The target is the Tim10-like domain-containing protein from Stentor coeruleus.

Target sequence: MEAFYNRVTGILEAKSSEFSKSIEKPHKLIIANSYKCMRDCYNLPWTIEKCSECAEECNNPIKDLHRELQHIVEKVQSGFQGCIQNCRKVYGKNDDYMMDCIEKCAKEAGDKFDASKSLAEKIVNKYST

Starting binder sequence: MKKKKLIKKMIKEVKKKIKKIEKELKKVSKDGGPKYFFLKLPLNVYRLQLEILEVMLASEDDN

A model of the two together, with the target as the first chain:
Amino acid sequence: MEAFYNRVTGILEAKSSEFSKSIEKPHKLIIANSYKCMRDCYNLPWTIEKCSECAEECNNPIKDLHRELQHIVEKVQSGFQGCIQNCRKVYGKNDDYMMDCIEKCAKEAGDKFDASKSLAEKIVNKYST
Amino acid sequence: MKKKKLIKKMIKEVKKKIKKIEKELKKVSKDGGPKYFFLKLPLNVYRLQLEILEVMLASEDDN
């Protein structure tokens, strides 16, 4: 039981950590571009108020990134929750079968994290022109 | 039994980790801070771990 729990949590933690590392560079790039965007806004020959309106739009890429990342996390969580509840429903009388079922759920959640690495790249490409 | 008591102890430990991160999230801007996501991701992983433990605990009650 402890060995099972440690194995399953190890899958989730490793895949989540890999995903987190994969988005660090995109995060930095989008934030750096946002600051450059704001700097460019305040170099324009406009009123302070109009420059401020320009600068507010510079945060749209980071807001989009965070919205998509939150969607990924929510989708992984809801999928995993549904998966393990089904494992209990089908195999709740046999601990070995139920634990094998839950481990498959963790591997599927890990696959979703892996697939989401490409979505982070897509978001970066959208705002890197 | 000892197994059920162990699971309850593990739940308490994971809930502590969740609570700690939730306190840190309250200090961070939701709309643009880079720190928000890097706290939110481990928070969600601990919530998944809690769900595993709660299913295991419920299975002990059934058996």

Nothing here was measured: every structure and every effect on binding is a computational prediction.

Does Phe37→Trp/Val45→Tyr/Ile52→Leu/Asn63→Tyr bring any binding benefit? On the binder's second helix, Phe37 rests against target Phe19, Ile23, His27, Leu69 and Val73, Val45 against Leu12 and Glu13, and Ile52 against Phe80 and Ile102. The terminal Asn63 only grazes the target. The prediction is a liability. Trp37 shifts toward target His66 and Gln70, Leu52 leaves Phe80, Tyr45 keeps the same partners, and Tyr63 meets Lys93. Disturbed hydrophobic packing may be the cost, though no single substitution can be blamed.

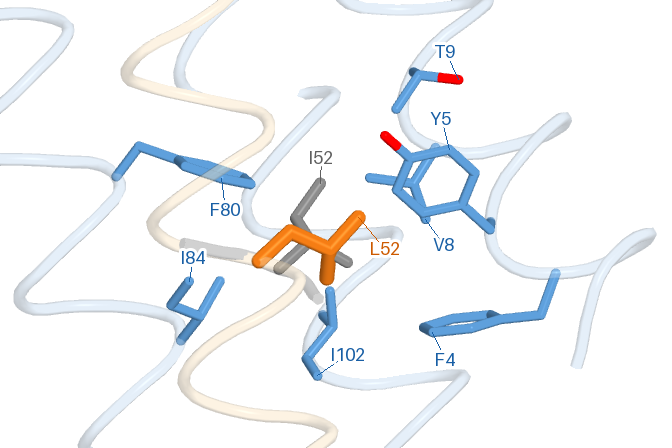
Ile52→Leu near target Tyr5, Val8, Phe80 and Ile102, with the old side chain gray, the new one orange and the target's residues blue. In every panel, a dashed line is a polar contact in that particular model; the text counts only contacts that most of the models share.

How does Gln49→Gly alter the interaction? Binder Gln49, midway along the second helix, touches target Tyr5 and Thr9 and hydrogen-bonds to Glu13. The predicted interaction is enhanced, and this design becomes the current lead. Glycine gives up that bond, while binder Met10 gains target Glu2 and binder Tyr36 gains His66 and Leu69. Glycine usually destabilizes a helix, so perhaps removing the side chain pays by letting the binder settle differently.

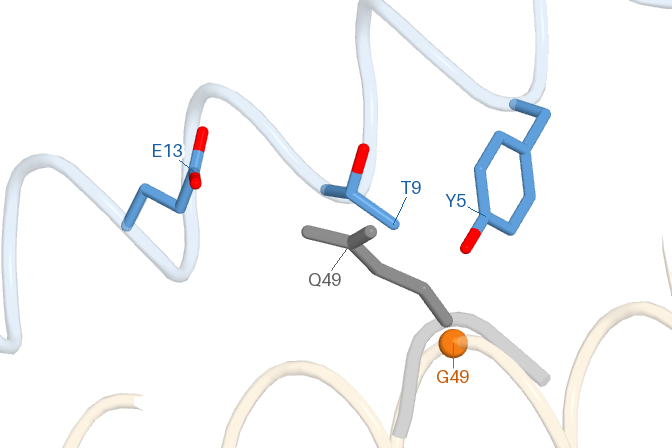
Gln49→Gly beside target Tyr5, Thr9 and Glu13.

Is Asp31→Asn/Phe37→Lys/Asn44→Gly/Glu51→Met beneficial, detrimental or neutral? The binder's loop residue Asp31 skims the target, Phe37 lies between target His27 and Leu69, Asn44 touches Val73, and Glu51 touches Gln81 and hydrogen-bonds to Gln77. It is predicted to be neutral. Lys37 finds no stable partner and Gly44 makes little contact, but Asn31 meets target Asn59 and Met51 spreads over Gln77, Phe80 and Gln81. Gains and losses may cancel.

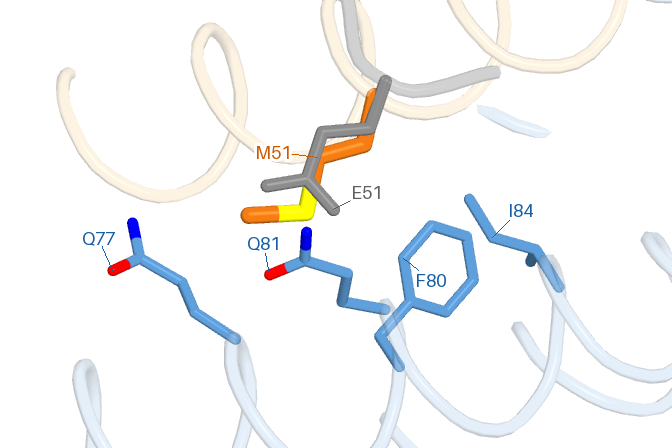
Glu51→Met with target Gln77, Phe80, Gln81 and Ile84.

Does Ser59→Asn reduce binding? Near the end of the binder's second helix, Ser59 touches target Met98 and hydrogen-bonds to the Gly92 backbone. No, predicted binding holds. Asparagine keeps both contacts and reaches target Arg88, which binder Ala58 releases. Either small polar side chain seems able to serve this loop of the target.

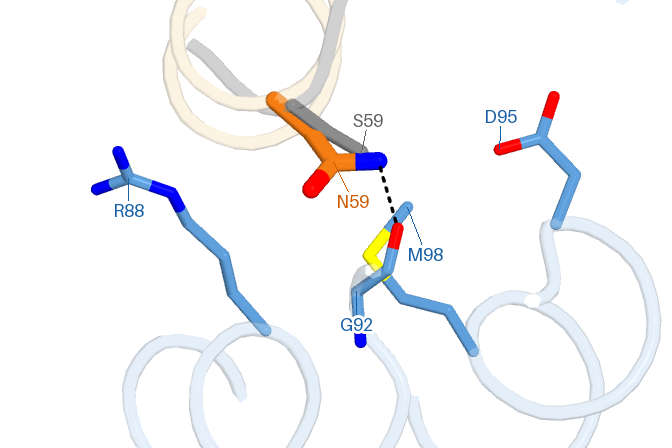
Ser59→Asn among target Arg88, Gly92, Asp95 and Met98.

Is Gly32→Ser an upgrade over the current lead? Gly32, in the loop between the binder's helices, brushes target Ile62 and His66. No, it is modelled as a sideways move. Serine stays peripheral, probably too far out to matter, although binder Gly33 and Tyr36 gain hydrogen bonds to target His66 and Gln70.

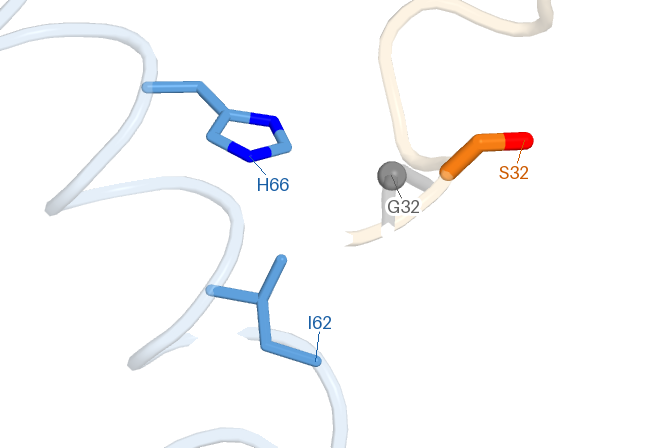
Gly32→Ser near target Ile62 and His66.

Is the Asn44→Leu variant predicted to bind more strongly? Binder Asn44 sits against target Val73. No, it appears comparable. Leucine extends to target Val76, Gln77 and Phe113, a largely hydrophobic patch that should suit it. However, binder Glu51 loses its hydrogen bond to Gln77, which may offset the added packing.

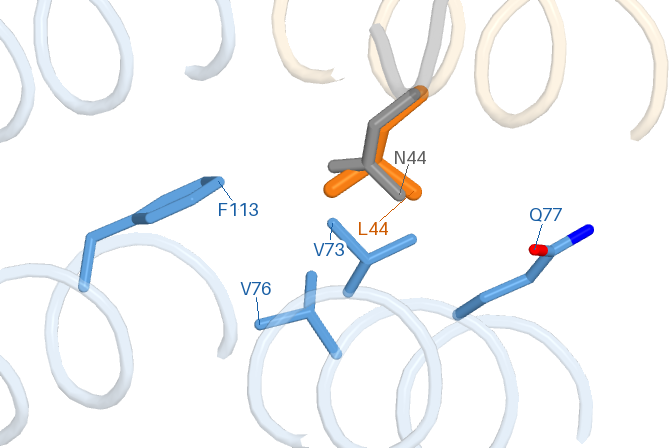
Asn44→Leu facing target Val73, Val76, Gln77 and Phe113.

Is there any benefit from Lys3→Tyr/Leu6→Phe/Leu48→Asn/Glu51→Leu? On the binder's first helix, Lys3 forms a salt bridge with target Asp95 and Leu6 touches Glu2. On the second, Leu48 nestles among target Leu12, Val76, Gln77 and Phe80, while Glu51 bonds to Gln77. None is predicted; the set is a liability. Tyr3 and Phe6 reach target Met1, Leu51 covers Phe80 and Ile84, and Asn48 bonds to Gln77 but leaves Val76. Losing the salt bridge and placing an amide in greasy surroundings are both plausible costs.

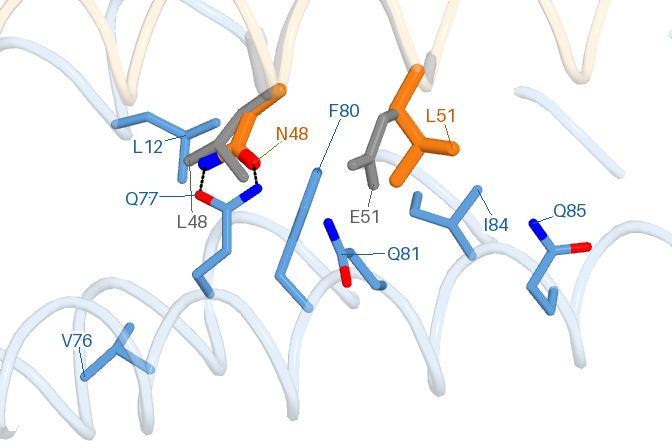
Leu48→Asn/Glu51→Leu with target Leu12, Val76, Gln77, Phe80 and Ile84.

What does Leu53→Arg do to the interaction? Leu53, on the binder's second helix, leans on target Tyr5. The computed interaction is diminished. Arginine still touches Tyr5, but binder Leu6 and Ile7 lose target Glu2 and Met1. A long, charged side chain may fit poorly where both binder helices meet the start of the target chain.

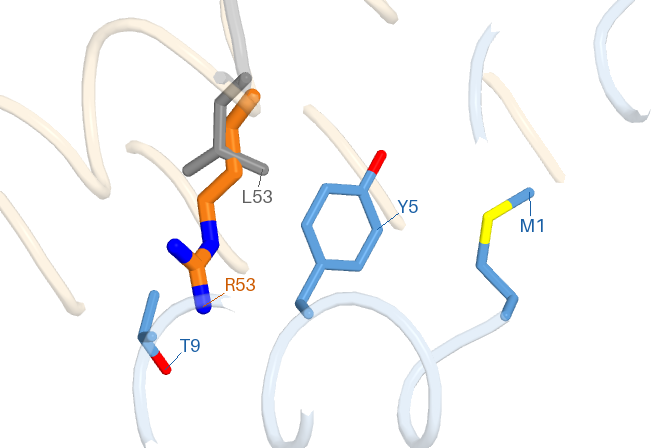
Leu53→Arg near target Met1, Tyr5 and Thr9.

Which label fits Leu53→Phe: beneficial, detrimental or neutral? The same binder leucine against target Tyr5 now becomes aromatic. It is predicted to be severely detrimental. Phenylalanine keeps Tyr5 and adds Met1, while binder Leu6 again loses Glu2. These small contact changes do not explain so large a drop, but the two results suggest that leucine's size and shape matter beyond its hydrophobicity.

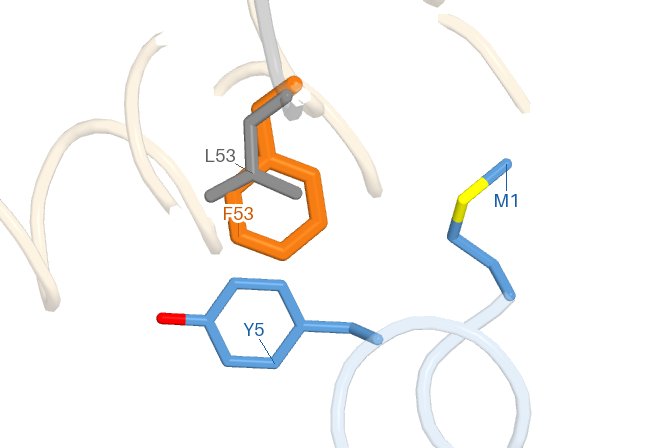
Leu53→Phe beside target Met1 and Tyr5.

Does Val14→Phe/Leu48→Trp/Ile52→Thr/Asp62→Ser reduce binding? Binder Val14 grazes target Tyr5, Leu48 lies by Leu12 and Phe80, Ile52 contacts Val8, Phe80 and Ile102, and Asp62 pairs with Arg88. Yes, predicted binding falls sharply. No reliable bound arrangement emerges, so new contacts cannot be read. Crowding by tryptophan, a polar threonine among hydrophobic partners and the removal of a charge could each contribute.

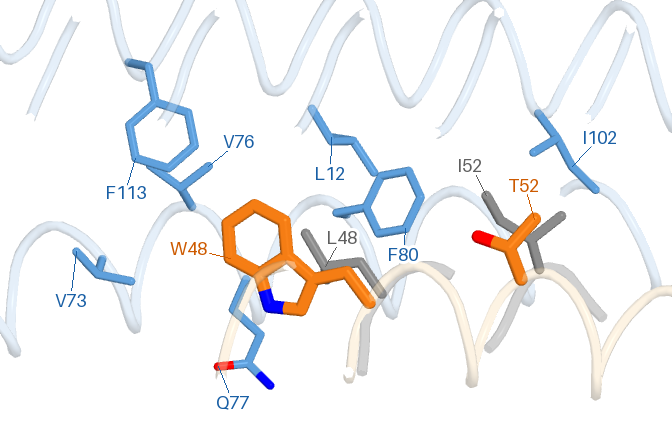
Leu48→Trp/Ile52→Thr with target Leu12, Val76, Phe80 and Ile102.

Does Leu6→Phe/Tyr36→Phe/Lys40→Asn/Val45→Phe improve on the current lead? Binder Leu6 touches target Glu2, Tyr36 rests on His66 and Leu69, Lys40 touches Leu69 and bonds to Gln70, and Val45 covers Leu12 and Glu13. No, it is a steep predicted downgrade. Phe6 adds target Met1 and Asn40 retains the Gln70 bond, but positions 36 and 40 both leave Leu69, and Phe45 trades Leu12 for Thr9. The ring at 45 may be too bulky, though its effect is not isolated.

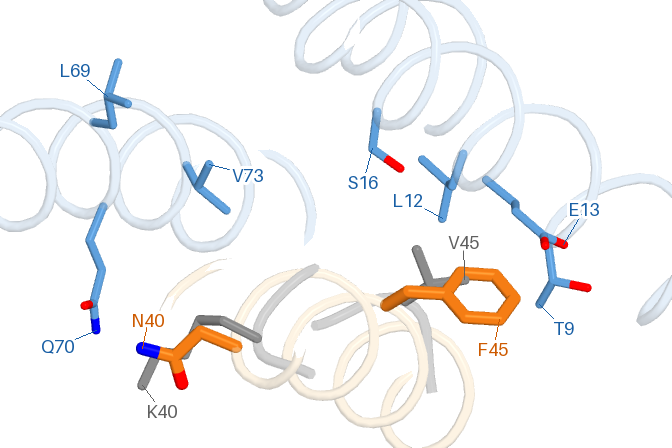
Val45→Phe/Lys40→Asn with target Thr9, Leu12, Glu13, Leu69 and Gln70.

Should we expect stronger binding from Leu6→Met/Ile7→Ala/Tyr36→Lys/Leu53→Asn? These binder residues touch target Glu2, Met1, the His66 and Leu69 pair, and Tyr5, respectively. No, it appears to bind far more weakly, and the complex is too uncertain to assign contacts. Thinning the hydrophobic contacts at both ends of the interface is a possible cause, consistent with the earlier sensitivity of Leu53.

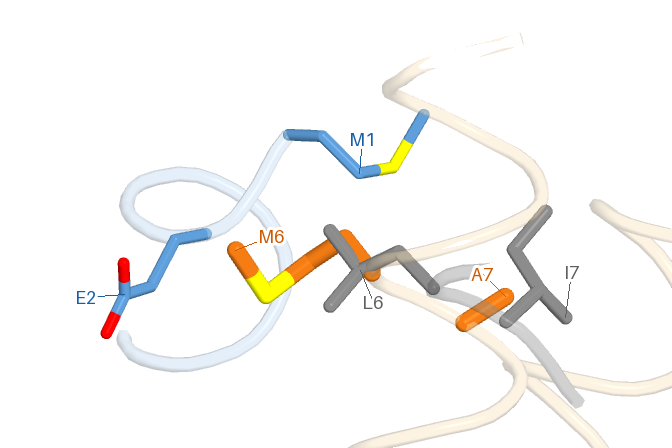
Leu6→Met/Ile7→Ala near target Met1 and Glu2.

Does binding gain anything from Ile7→Leu/Phe37→His/Lys40→Pro/Leu48→Tyr? Binder Ile7 touches target Met1, Phe37 spans Ile23 and His27 to Leu69, Lys40 meets Leu69 and Gln70, and Leu48 reaches Leu12, Val76, Gln77 and Phe80. Nothing; it is a predicted liability. Leu7 keeps Met1, but His37 hardly reaches the target, Pro40 has no lasting contact, and Tyr48 loses Val76. Proline lacks a backbone hydrogen-bond donor and may distort this part of the helix.

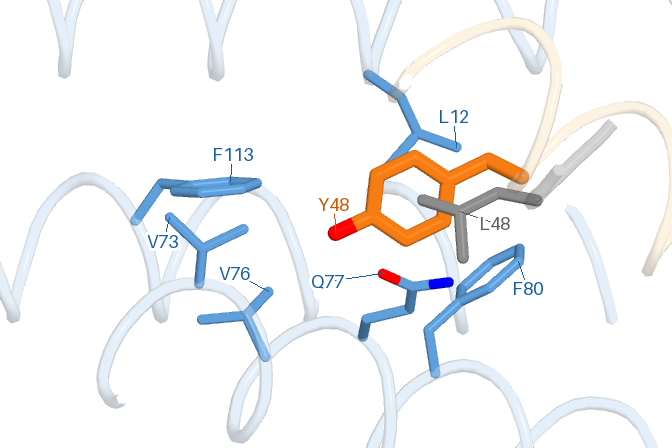
Leu48→Tyr among target Leu12, Val76, Gln77 and Phe80.

How does Asn44→Met change the interaction? We return to the binder asparagine resting on target Val73. The modelled interaction is essentially unaltered. Like leucine, methionine adds target Val76, Gln77 and Phe113, and binder Glu51 again loses its bond to Gln77. The site seems to accept a hydrophobic side chain without rewarding it.

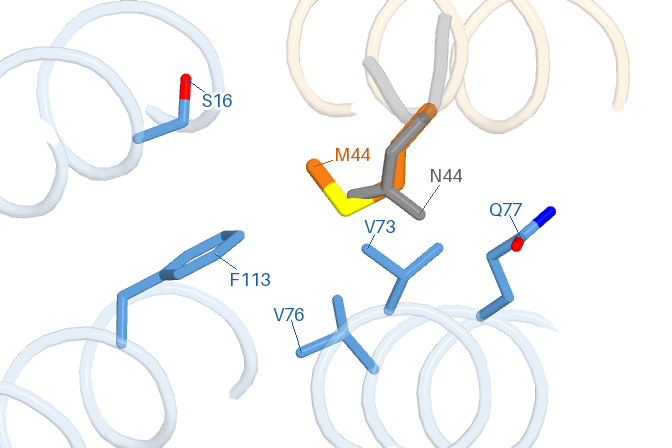
Asn44→Met facing target Val73, Val76, Gln77 and Phe113.

Would you call Leu48→Arg/Glu51→Tyr/Ala58→Lys/Glu60→Ile beneficial, detrimental or neutral? Binder Leu48 sits between target Leu12 and Phe80, Glu51 meets Gln77 and Gln81, Ala58 touches Arg88, and Glu60 lies near the like-charged Asp95. The prediction is neutral. Arg48 keeps only Gln77 and Phe80, while Tyr51 reaches Ile84 and bonds to Gln85. Ile60 removes one repulsion, but Lys58 creates another beside target Arg88, so opposing effects may balance.

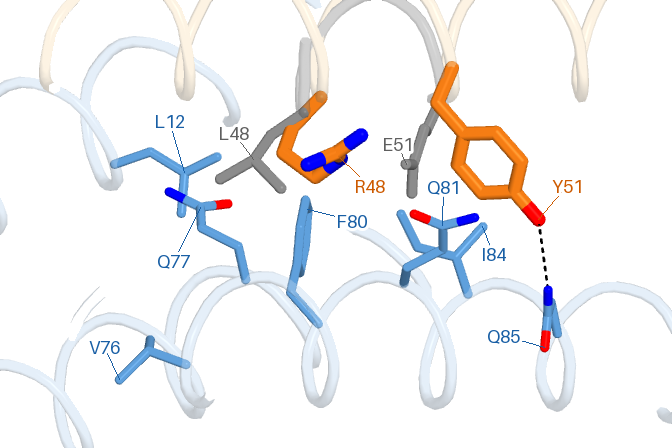
Leu48→Arg/Glu51→Tyr with target Gln77, Phe80, Gln81, Ile84 and Gln85.

Does Tyr36→Phe/Arg47→Gln/Leu48→Met/Ser59→Asn weaken binding? Binder Tyr36 contacts target His66 and Leu69, Arg47 skims Gln77, Leu48 meets Leu12, Val76, Gln77 and Phe80, and Ser59 bonds to the Gly92 backbone. No, predicted binding increases, and this becomes the current lead, with Gly49 retained. Phe36 keeps His66, Gln47 hydrogen-bonds to Gln77, Met48 holds Leu12, Gln77 and Phe80, and Asn59 adds a bond to Asp95. New polar bonds around a preserved hydrophobic center may explain it. Ser59→Asn was neutral alone, so the gain seems to need at least one of its companions.

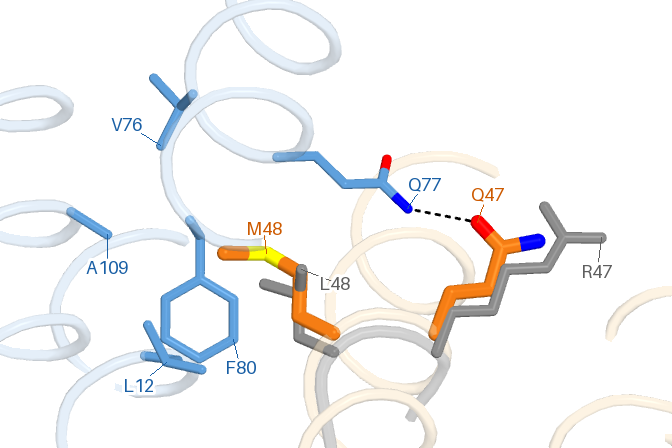
Leu48→Met/Arg47→Gln near target Leu12, Val76, Gln77 and Phe80.

Is Lys3→Arg an upgrade on this new lead? Binder Lys3 forms the salt bridge with target Asp95. No, the prediction is a sideways move. Arginine keeps the bridge and also touches target Met1, suggesting that either positive side chain will do.

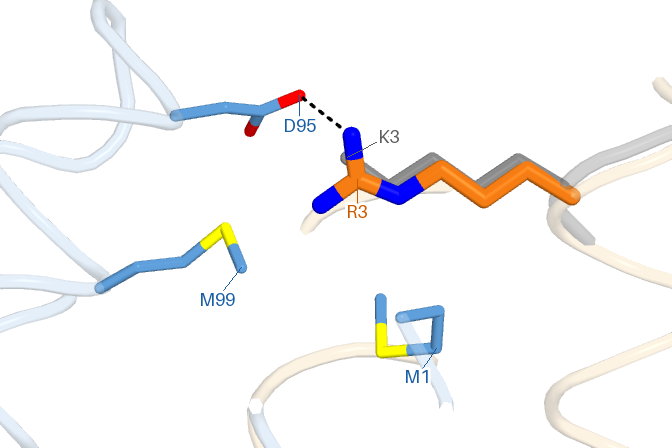
Lys3→Arg with target Met1, Asp95 and Met99.

Is Ile52→Val predicted to bind more tightly? Binder Ile52 fits among target Val8, Phe80 and Ile102. No, it appears comparable. Valine keeps Phe80 and Ile102 and exchanges Val8 for Phe4. Being hydrophobic and branched near the backbone like isoleucine, it probably fills the site in much the same way.

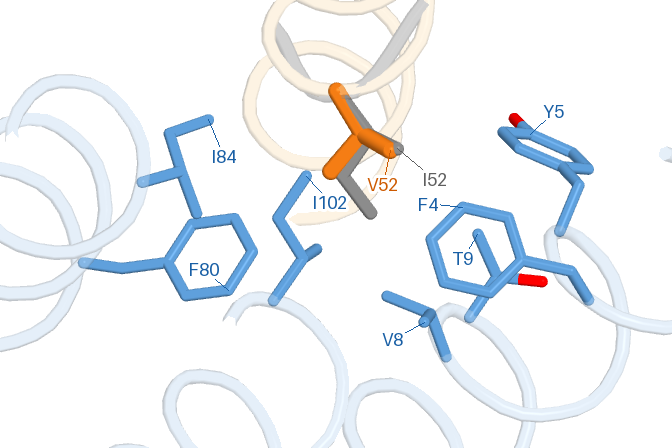
Ile52→Val among target Phe4, Val8, Phe80 and Ile102.

Is there any binding benefit from Glu51→Met? In the current lead, binder Glu51 touches only target Gln81. Neither benefit nor harm is predicted. Methionine keeps Gln81 and adds Gln77, both polar partners that probably offer it little hydrophobic reward.

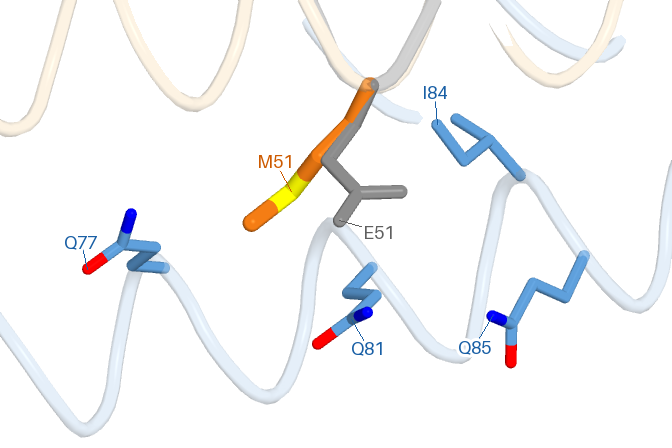
Glu51→Met beside target Gln77 and Gln81.

The best design overall carries Tyr36→Phe/Arg47→Gln/Leu48→Met/Gln49→Gly/Ser59→Asn. It is predicted to bind better than the starting binder, with a confidently modelled interface.

Final binder sequence: MKKKKLIKKMIKEVKKKIKKIEKELKKVSKDGGPKFFFLKLPLNVYQMGLEILEVMLANEDDN

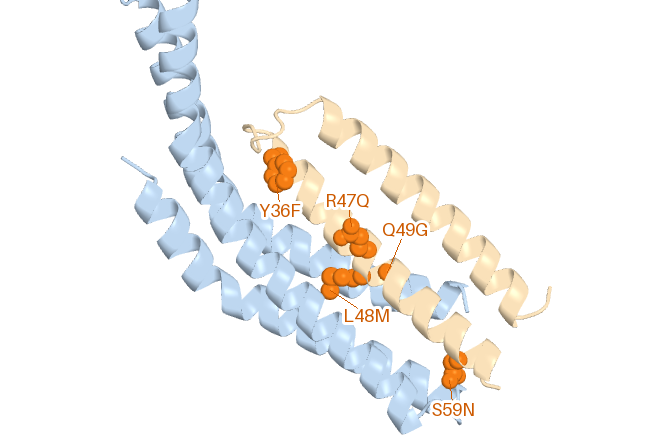
The final complex, with the target pale blue, the binder pale orange and the side chains that differ from the start as orange spheres.

So what does this target want from a binder? The predictions favor a long helix with moderately sized hydrophobic side chains at its center: Val45 against target Leu12, Met48 against Leu12 and Phe80, isoleucine or valine at 52 against Phe80 and Ile102, and Leu53 against Tyr5. They prefer glycine to glutamine at 49. Binder Phe36 and Phe37 cover the region around target His66, although a design without Phe37 held level, and the first helix covers Met1, Glu2 and Tyr5.

Around this center, the favored design places polar partners: a positive residue at 3 for target Asp95, Gln47 for Gln77, Asn59 for Gly92 and Asp95, and Asp62 for Arg88. Binder positions 32, 44 and 51 tolerate the single changes tried, but extra contacts there bring no predicted gain. The clearest thing to avoid is arginine or phenylalanine at 53. Aromatic rings at 45 or 48 and proline at 40 also deserve caution, though they appear only alongside other substitutions in designs predicted to bind more weakly.